# Shaping a nanobody against the β-sheet face of CyaY

The surface this nanobody covers is a stretch of β-sheet and its bordering loops on CyaY, a bacterial iron-sulfur cluster assembly protein. Aromatic side chains lie beside a low patch of alanine and glycine, with a charged loop at one edge.

Target sequence: MNSHALDDSRYHTLADATFARIEQRLDDADLDFEVSGGVLTIEMDDGSKIILNRQPPVHEIWLAAKSGGFHFAWDGERWFSKRESASLDELLHRCIRLQGGPELGAP

Starting nanobody (VHH): EVKLVESGGGLVQPGGSLRLSCAASGSIFGLIEMGWYRQTPGKQRDLVADIRVFKNPNYGDSVKGRFTISRDNTKNTVYLQMNSLKPEDTAVYYCYGFTPIMWQYWGQGTQVTVSS

This is the structural model for those sequences.
Amino acid sequence: MNSHALDDSRYHTLADATFARIEQRLDDADLDFEVSGGVLTIEMDDGSKIILNRQPPVHEIWLAAKSGGFHFAWDGERWFSKRESASLDELLHRCIRLQGGPELGAP
Amino acid sequence: EVKLVESGGGLVQPGGSLRLSCAASGSIFGLIEMGWYRQTPGKQRDLVADIRVFKNPNYGDSVKGRFTISRDNTKNTVYLQMNSLKPEDTAVYYCYGFTPIMWQYWGQGTQVTVSS
Repeated sequence: MNSHALDDSRYHTLADATFARIEQRLDDADLDFEVSGGVLTIEMDDGSKIILNRQPPVHEIWLAAKSGGFHFAWDGERWFSKRESASLDELLHRCIRLQGGPELGAP
Repeated sequence: EVKLVESGGGLVQPGGSLRLSCAASGSIFGLIEMGWYRQTPGKQRDLVADIRVFKNPNYGDSVKGRFTISRDNTKNTVYLQMNSLKPEDTAVYYCYGFTPIMWQYWGQGTQVTVSS
């Protein structure tokens, strides 16, 4: 176990806070979404979806959108994808815009 | 439902090779990414490799140049060719799958042990 990074409890605390914050941003942008079983599903006007889900076995958050699937790990400041060189907030915003959604407010 | 079954693990000497397989079955429509994580006792699973539709494979830093991921779409199977194995590669290797609607699927794991 890497005691400097995340234990399970801290992972869940950070993930829960992140989902709550994202839900508020979506509400503020008047986007339709639902939460079921810990999965956040954003319903886009074009009928497509954007989905965030937790991945406790790897302490990550995963994002699925039309443009692909993305994996984010906590880097001490934010949820970040090394593969995409971008944060969860950046990629979520980009995916929403690509699927016809509005600008989101600052994270 | 998607089921993932790993195979090909075992005991091998340092410098040796193994090929892992991960066969996907069930409702595999829309499976856009498959890949491997590995886990040593007491640690979290670490990314080993992933293969996405229409993208170059991606590798963890510690395995670049030694491991190769490939996919056989006719068998819905992903392979991990592991060359130049080191004791540090000893772990349980888990296959995963990813769909556009965020159904994440994990296999049961296959043990790889690299020891003289």

Numbering runs sequentially along each chain and follows no antibody scheme. All structures here are predicted, and every verdict on binding is computed from their interfaces rather than measured.

At the start, the binder's CDR3 lies across target W62, A64 and H71. Its CDR1 reaches target G68, H71 and R83, its CDR2 faces target R83 and E84, and its framework meets target P57 to E60. Each trial mutates the running best, which is initially this design.

## Trial 1: R52D + T99G

Applied to this binder, R52D + T99G is predicted to be detrimental to binding. In CDR2, binder R52 forms a salt bridge with target E84 while resting against the like-charged R83. Binder T99, in CDR3, has no stable contact. The variant cannot be placed reliably on CyaY. Aspartate may repel target E84, or glycine may loosen CDR3. Neither mutation is kept.

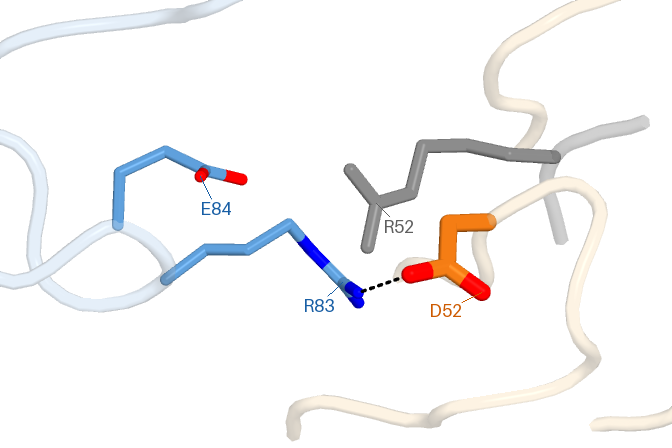
R52D beside target R83 and E84, with the old side chain gray, the new one orange and target residues blue. The close-ups each come from a single predicted structure, whose polar contacts are dashed; some don't hold up in repeat predictions, and the text doesn't count them.

## Trial 2: F98H + Q104N

With F98H + Q104N in place, predicted binding is about the same as for the running best. In CDR3, binder F98 lies against target W62, A64 and G69, whereas histidine only grazes target H71. Shortening binder Q104 exchanges packing against target Q55 and W62 for a hydrogen bond to Q55. Binder Y37 gains contact with target W62, while binder E33 loses its hydrogen bond to target H71. Gains and losses may cancel, and the starting design stays.

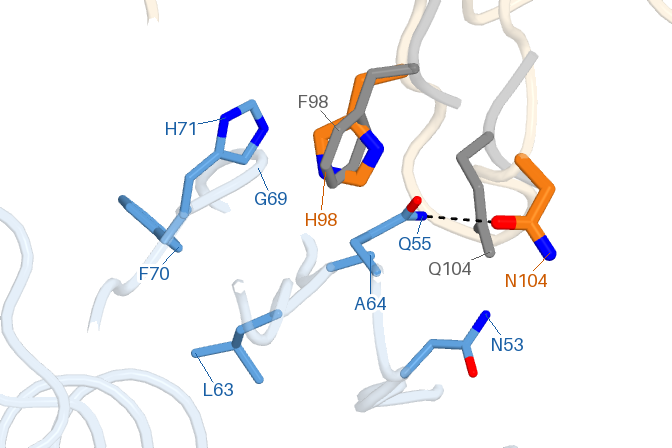
F98H + Q104N with target Q55, A64, G69 and H71.

## Trial 3: E33M

Per the model, binding after E33M moves downward. Binder E33, in CDR1, hydrogen-bonds to target H71 and forms a salt bridge with target R83. Methionine has similar reach but no carboxylate, and the variant finds no dependable binding mode. The position appears to need polar chemistry, and glutamate remains.

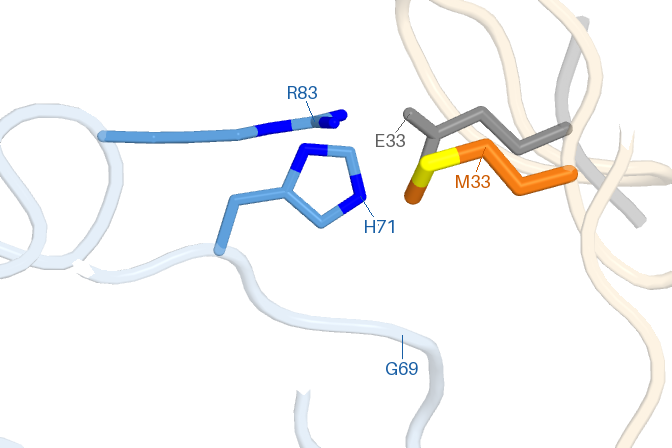
E33M near target G69, H71 and R83.

## Trial 4: I32V + D50G + Q104N

Should I32V + D50G + Q104N be made, recognition of the target is expected to deteriorate. Beforehand, binder I32 in CDR1 touches target G68, binder D50 in CDR2 pairs with target R83, and binder Q104 meets target Q55 and W62. With all three shortened, the binder's placement becomes uncertain. Losing the salt bridge is a plausible cause, though it is not tested alone. The set is dropped.

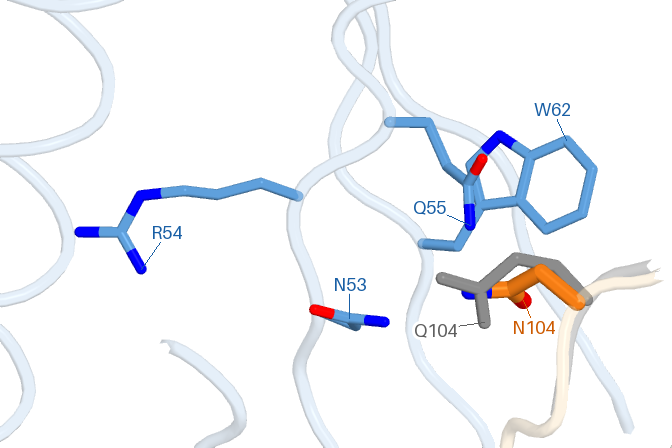
Q104N among target N53, R54, Q55 and W62.

## Trial 5: R52Q + P100L

By the model's reckoning, the R52Q + P100L variant is a stronger binder than the running best. Binder Q52 gives up the salt bridge to target E84, but no longer holds a positive charge beside target R83. It settles against target G69 and hydrogen-bonds to its backbone, which glycine leaves accessible. In CDR3, binder L100 only brushes target I51 and A64, much as proline does. Binder F98 and W106 add contacts with target H71 and P57, respectively.

A neutral amide may suit this spot better than a charge, although replacing proline could also reshape CDR3. Both mutations carry forward.

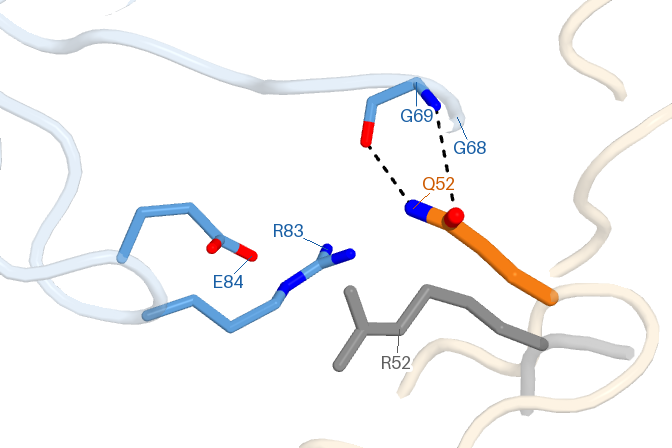
R52Q with target G68, G69, R83 and E84.

## Trial 6: K55L + Y96H

With K55L + Y96H in place, modelled binding falls sharply. Binder K55, in CDR2, hydrogen-bonds to the backbone of target S67, and binder Y96, in CDR3, sits against target W62 and H71. A leucine side chain cannot donate that bond, and histidine offers less ring surface than tyrosine. Either loss might explain why no convincing complex emerges. Both mutations are discarded.

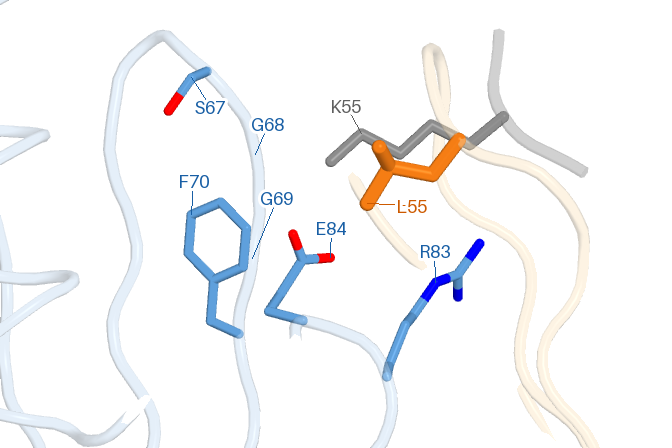
K55L near target S67, G68, R83 and E84.

## Trial 7: N58F + F98H + W103G

Applied to the running best, N58F + F98H + W103G is predicted to benefit binding. In CDR2, binder N58 touches only target R83, while phenylalanine spans K82 and R83. The long hydrocarbon stems of lysine and arginine can make a good seat for a ring. Binder H98 retains target W62, A64 and G69 but lets go of H71, and CDR3 position 103 has no lasting contact before or after.

Elsewhere, binder I32 picks up target A64 and G68, binder Y37 gains target W62, and binder W106 loses target P57. The broader packing may account for the gain, but no single mutation can be credited. All three are kept.

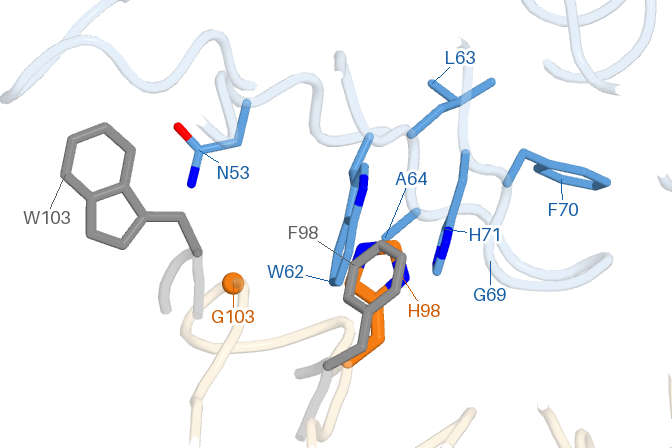
F98H + W103G with target W62, A64, G69 and H71.

## Trial 8: I32L + Y96W + L100K

With I32L + Y96W + L100K in place, computed binding is much weaker than for the running best. Before the change, binder I32 covers target A64 and G68, binder L100 covers target A64 and A65, and binder Y96 meets target W62 and H71. The variant yields no trustworthy arrangement to inspect. Lysine may be costly to bury against alanines, or tryptophan may crowd its neighbours, but the three effects cannot be separated. None is adopted.

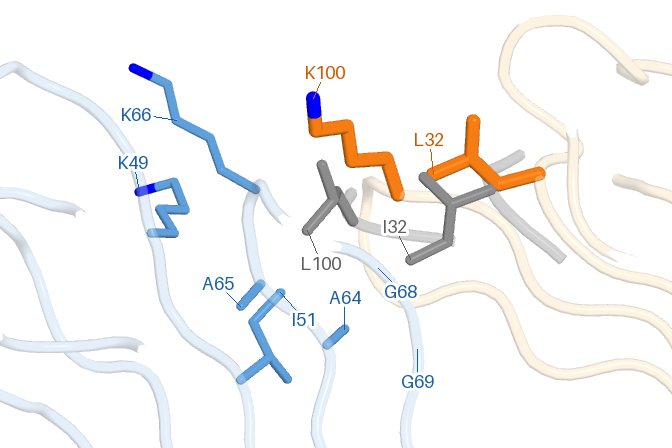
L100K + I32L near target I51, A64, A65 and G68.

## Trial 9: K55E + Y96W + T99V

Per the model, binding after K55E + Y96W + T99V moves steeply downward. In the running best, binder K55 lies along target R83 and forms a salt bridge with target E84. Glutamate holds neither contact. Binder W96 still meets target W62 and H71, while binder V99 loses a faint touch on target A64.

Binder I32 also parts from target A64, binder Y37 stops packing against target H71, and binder Q52 loses its bond to target G69. Charge reversal, the larger ring or both may shift the interface. The running best stands.

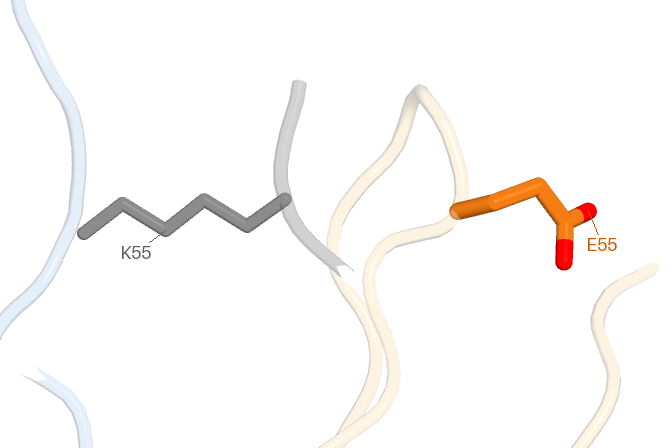
K55E, with the old binder laid onto the new pose and no target residue close enough to draw.

## Trial 10: I32L

Should I32L be made, recognition of the target is predicted to improve greatly. Binder L32 keeps target A64 and G68 and extends to G69, which binder E33 now touches too. Binder K55 no longer holds its charge close to target R83, although binder Q104 loses a hydrogen bond to target Q55.

Leucine is the same size as isoleucine but branches farther from the backbone, which probably fits this low patch better. The result also suggests that the loss in trial 8 depends on the accompanying mutations. I32L joins the running best.

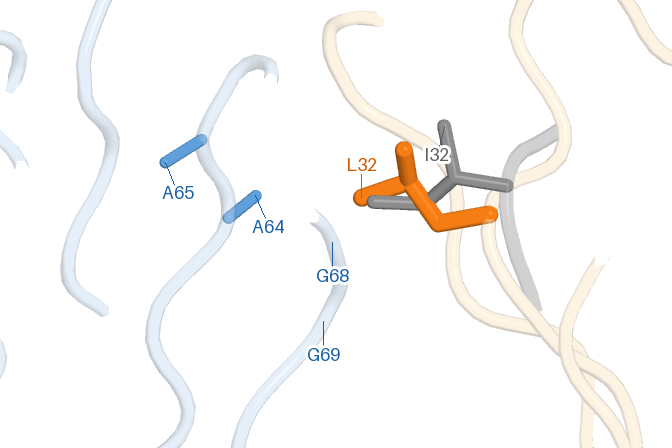
I32L with target A64, A65, G68 and G69.

## Trial 11: F54G + N56S + Q104N

By the model's reckoning, the F54G + N56S + Q104N variant is about as good a binder as the running best. CDR2 position 54 has no regular partner in either form. Binder S56 loses the backbone hydrogen bond that N56 makes with target R83, and binder N104 keeps target W62 but releases Q55. Binder K55 trades target E84 for the backbone of target S67, and binder Q52 gains target R83, perhaps compensating. Nothing carries forward.

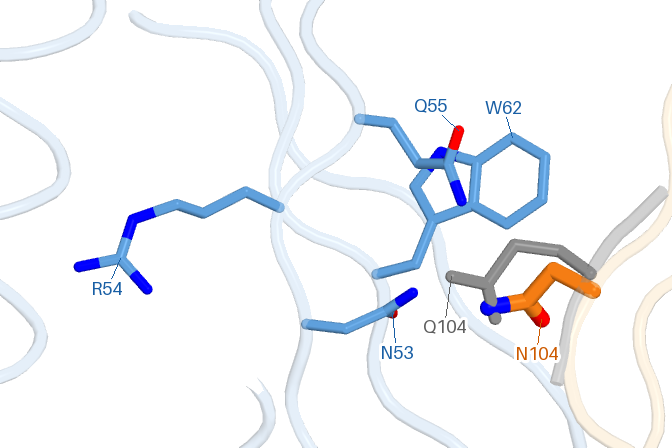
Q104N beside target N53, R54, Q55 and W62.

## Trial 12: Q52D + Q104N

With Q52D + Q104N in place, predicted binding falls. Binder D52 loses the bond to the backbone of target G69 and only skims target R83, while binder N104 again releases target Q55. Binder K55 loses its salt bridge to target E84. New links from binder E33 to target R83 and from binder H98 to target H71 apparently do not make up the difference. The pair is dropped.

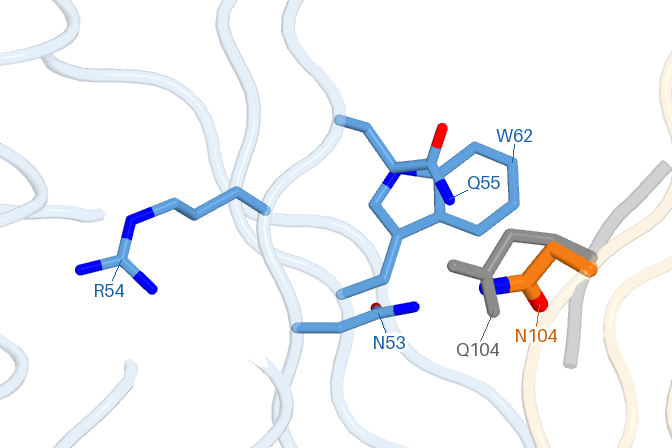
Q104N with target N53, R54, Q55 and W62.

## Trial 13: Q52D + N56S + T99G

Applied to this binder, Q52D + N56S + T99G is predicted to be strongly detrimental. Binder D52 swaps the bond to target G69 for a salt bridge with target R83. Binder S56 preserves the backbone bond with that arginine, and binder G99 loses a light touch on target A64. Despite small gains in CDR3, binder L32 comes away from target A64, G68 and G69, which may contribute to the large loss. The running best is unchanged.

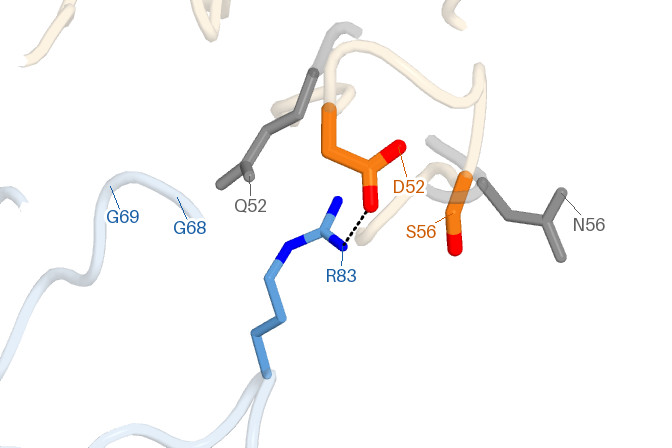
Q52D + N56S near target G68, G69 and R83.

## Trial 14: N56S + Q104N

With N56S + Q104N in place, modelled binding is about the same as for the running best. Binder S56 keeps the hydrogen bond with target R83, plausibly because a backbone bond can survive a change of side chain. Binder N104 holds target W62 without Q55, and binder Q52 gains contact with target R83. The pair is tolerated but not adopted.

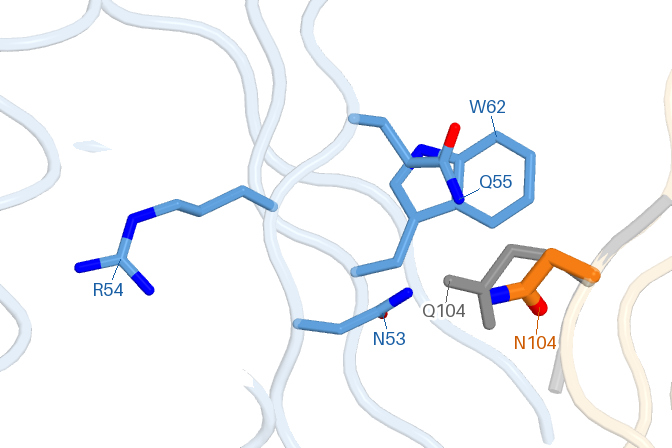
Q104N alongside target N53, R54, Q55 and W62.

## Trial 15: Q52D + V53S + Q104N

Per the model, binding after Q52D + V53S + Q104N moves far downward. Binder D52 again lacks the bond to target G69, and neighbouring position 53 has no consistent contact either way. Binder N104 leaves target W62 and merely grazes R54 and Q55. Binder Y37 loses packing against target H71, and binder K55 loses target E84, suggesting a disturbance beyond the mutated sites. None of the three is kept.

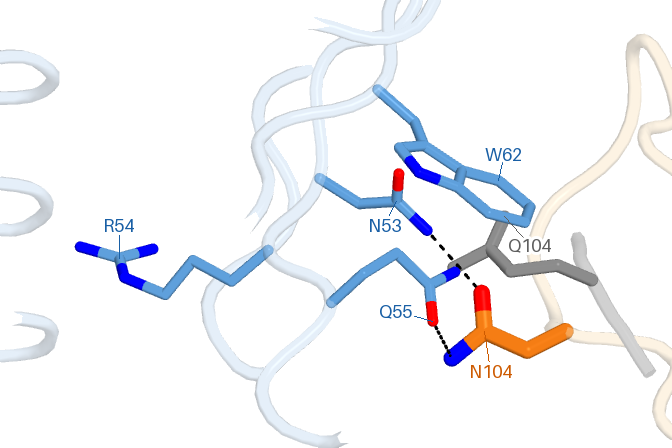
Q104N near target N53, R54, Q55 and W62.

## Trial 16: F29S + Q104N

Should F29S + Q104N be made, recognition of the target is expected to deteriorate. CDR1 position 29 has no settled target contact with either side chain, and binder N104 trades its packing for a hydrogen bond to target Q55. These direct contacts do not explain the drop. Binder L32 does lose target G69, so F29 may support CDR1 from within. Both mutations are set aside.

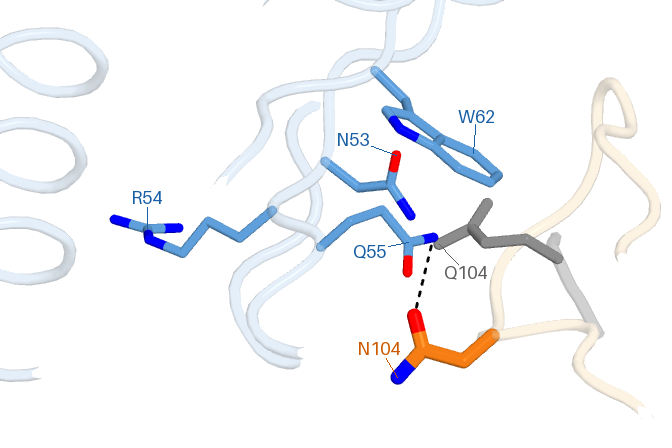
Q104N and the surrounding target N53, R54, Q55 and W62.

## Trial 17: Q52D

By the model's reckoning, the Q52D variant is a much weaker binder than the running best. Aspartate gains a salt bridge with target R83 but loses the backbone bond to target G69, probably because it lacks glutamine's hydrogen-bond donor. Binder E33 and Y37 lose packing against target G69 and H71, respectively, and binder K55 loses target E84.

Q52D alone is therefore enough for a large predicted loss, although why trial 12 is milder remains unclear. Glutamine stays.

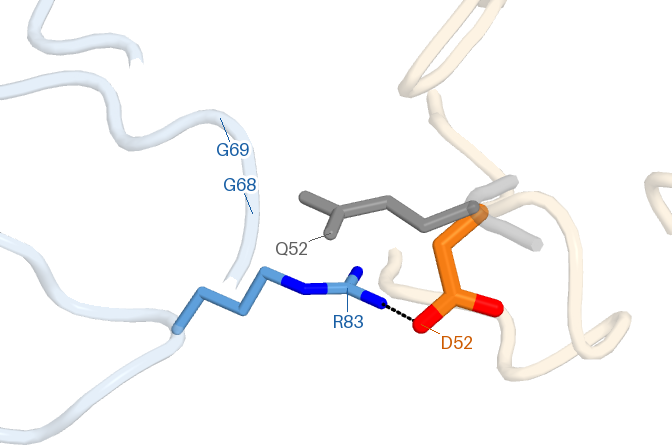
Q52D with target G68, G69 and R83.

## Trial 18: E33V + F58G + Q104P

With E33V + F58G + Q104P in place, computed binding falls steeply. Valine cannot reproduce the hydrogen bond from binder E33 to target H71, and glycine removes the ring that covers target K82 and R83. Proline may distort CDR3 where binder Q104 meets target Q55 and W62. No reliable complex is predicted, and any of the three could be responsible. All are discarded.

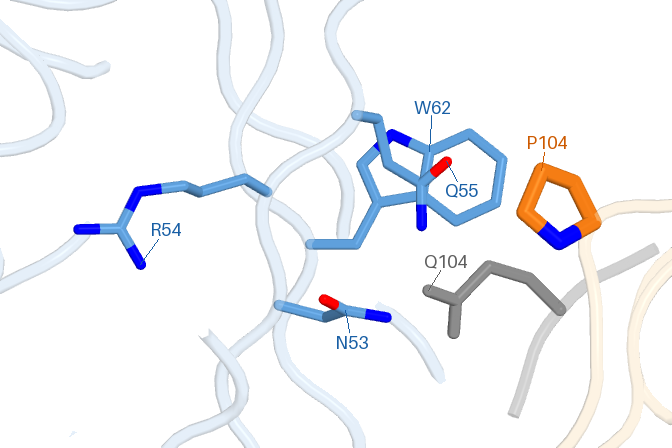
Q104P among target N53, R54, Q55 and W62.

## What CyaY wants from a binder

The overall best design comes from trial 10. It carries I32L + R52Q + N58F + F98H + P100L + W103G, has a confidently modelled interface, and is predicted to bind far better than the start.

Final sequence: EVKLVESGGGLVQPGGSLRLSCAASGSIFGLLEMGWYRQTPGKQRDLVADIQVFKNPFYGDSVKGRFTISRDNTKNTVYLQMNSLKPEDTAVYYCYGHTLIMGQYWGQGTQVTVSS

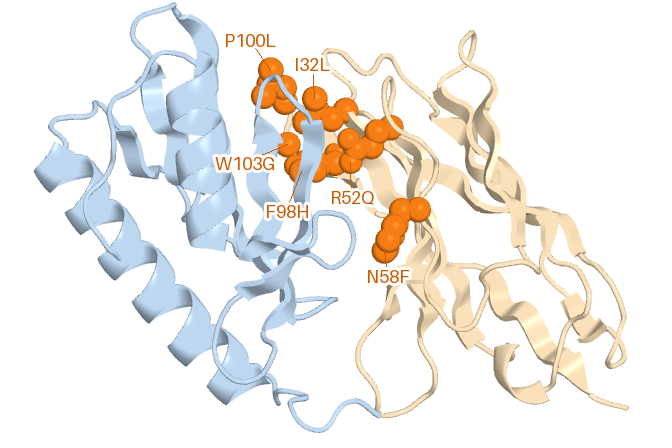
The whole final complex, with the target pale blue, the binder pale orange and side chains that differ from the start as orange spheres.

Over the low patch of target A64, A65, G68 and G69, the predictions favor well-shaped nonpolar cover, most clearly leucine at binder position 32. Binder H98 and L100 also sit there, though neither is tested alone. Around target W62 and H71, the favored design keeps the aromatic binder residues Y37, Y96 and W106, with E33 as a hydrogen-bond partner for the histidine.

In CDR2, the predictions favor a neutral glutamine at 52 that reaches the backbone of target G69. The charged target loop from K82 to E84 is met by a mixed set of binder side chains: acidic D50, basic K55 and aromatic F58.

The predictions argue against aspartate at binder position 52, even when it makes a salt bridge, and against nonpolar replacements for binder E33. Combinations that replace binder F29, D50, K55 or Y96, or put lysine at 100, also fare poorly, though individual blame is less certain. Conservative changes at binder positions 56 and 104 appear to be tolerated, with no predicted gain.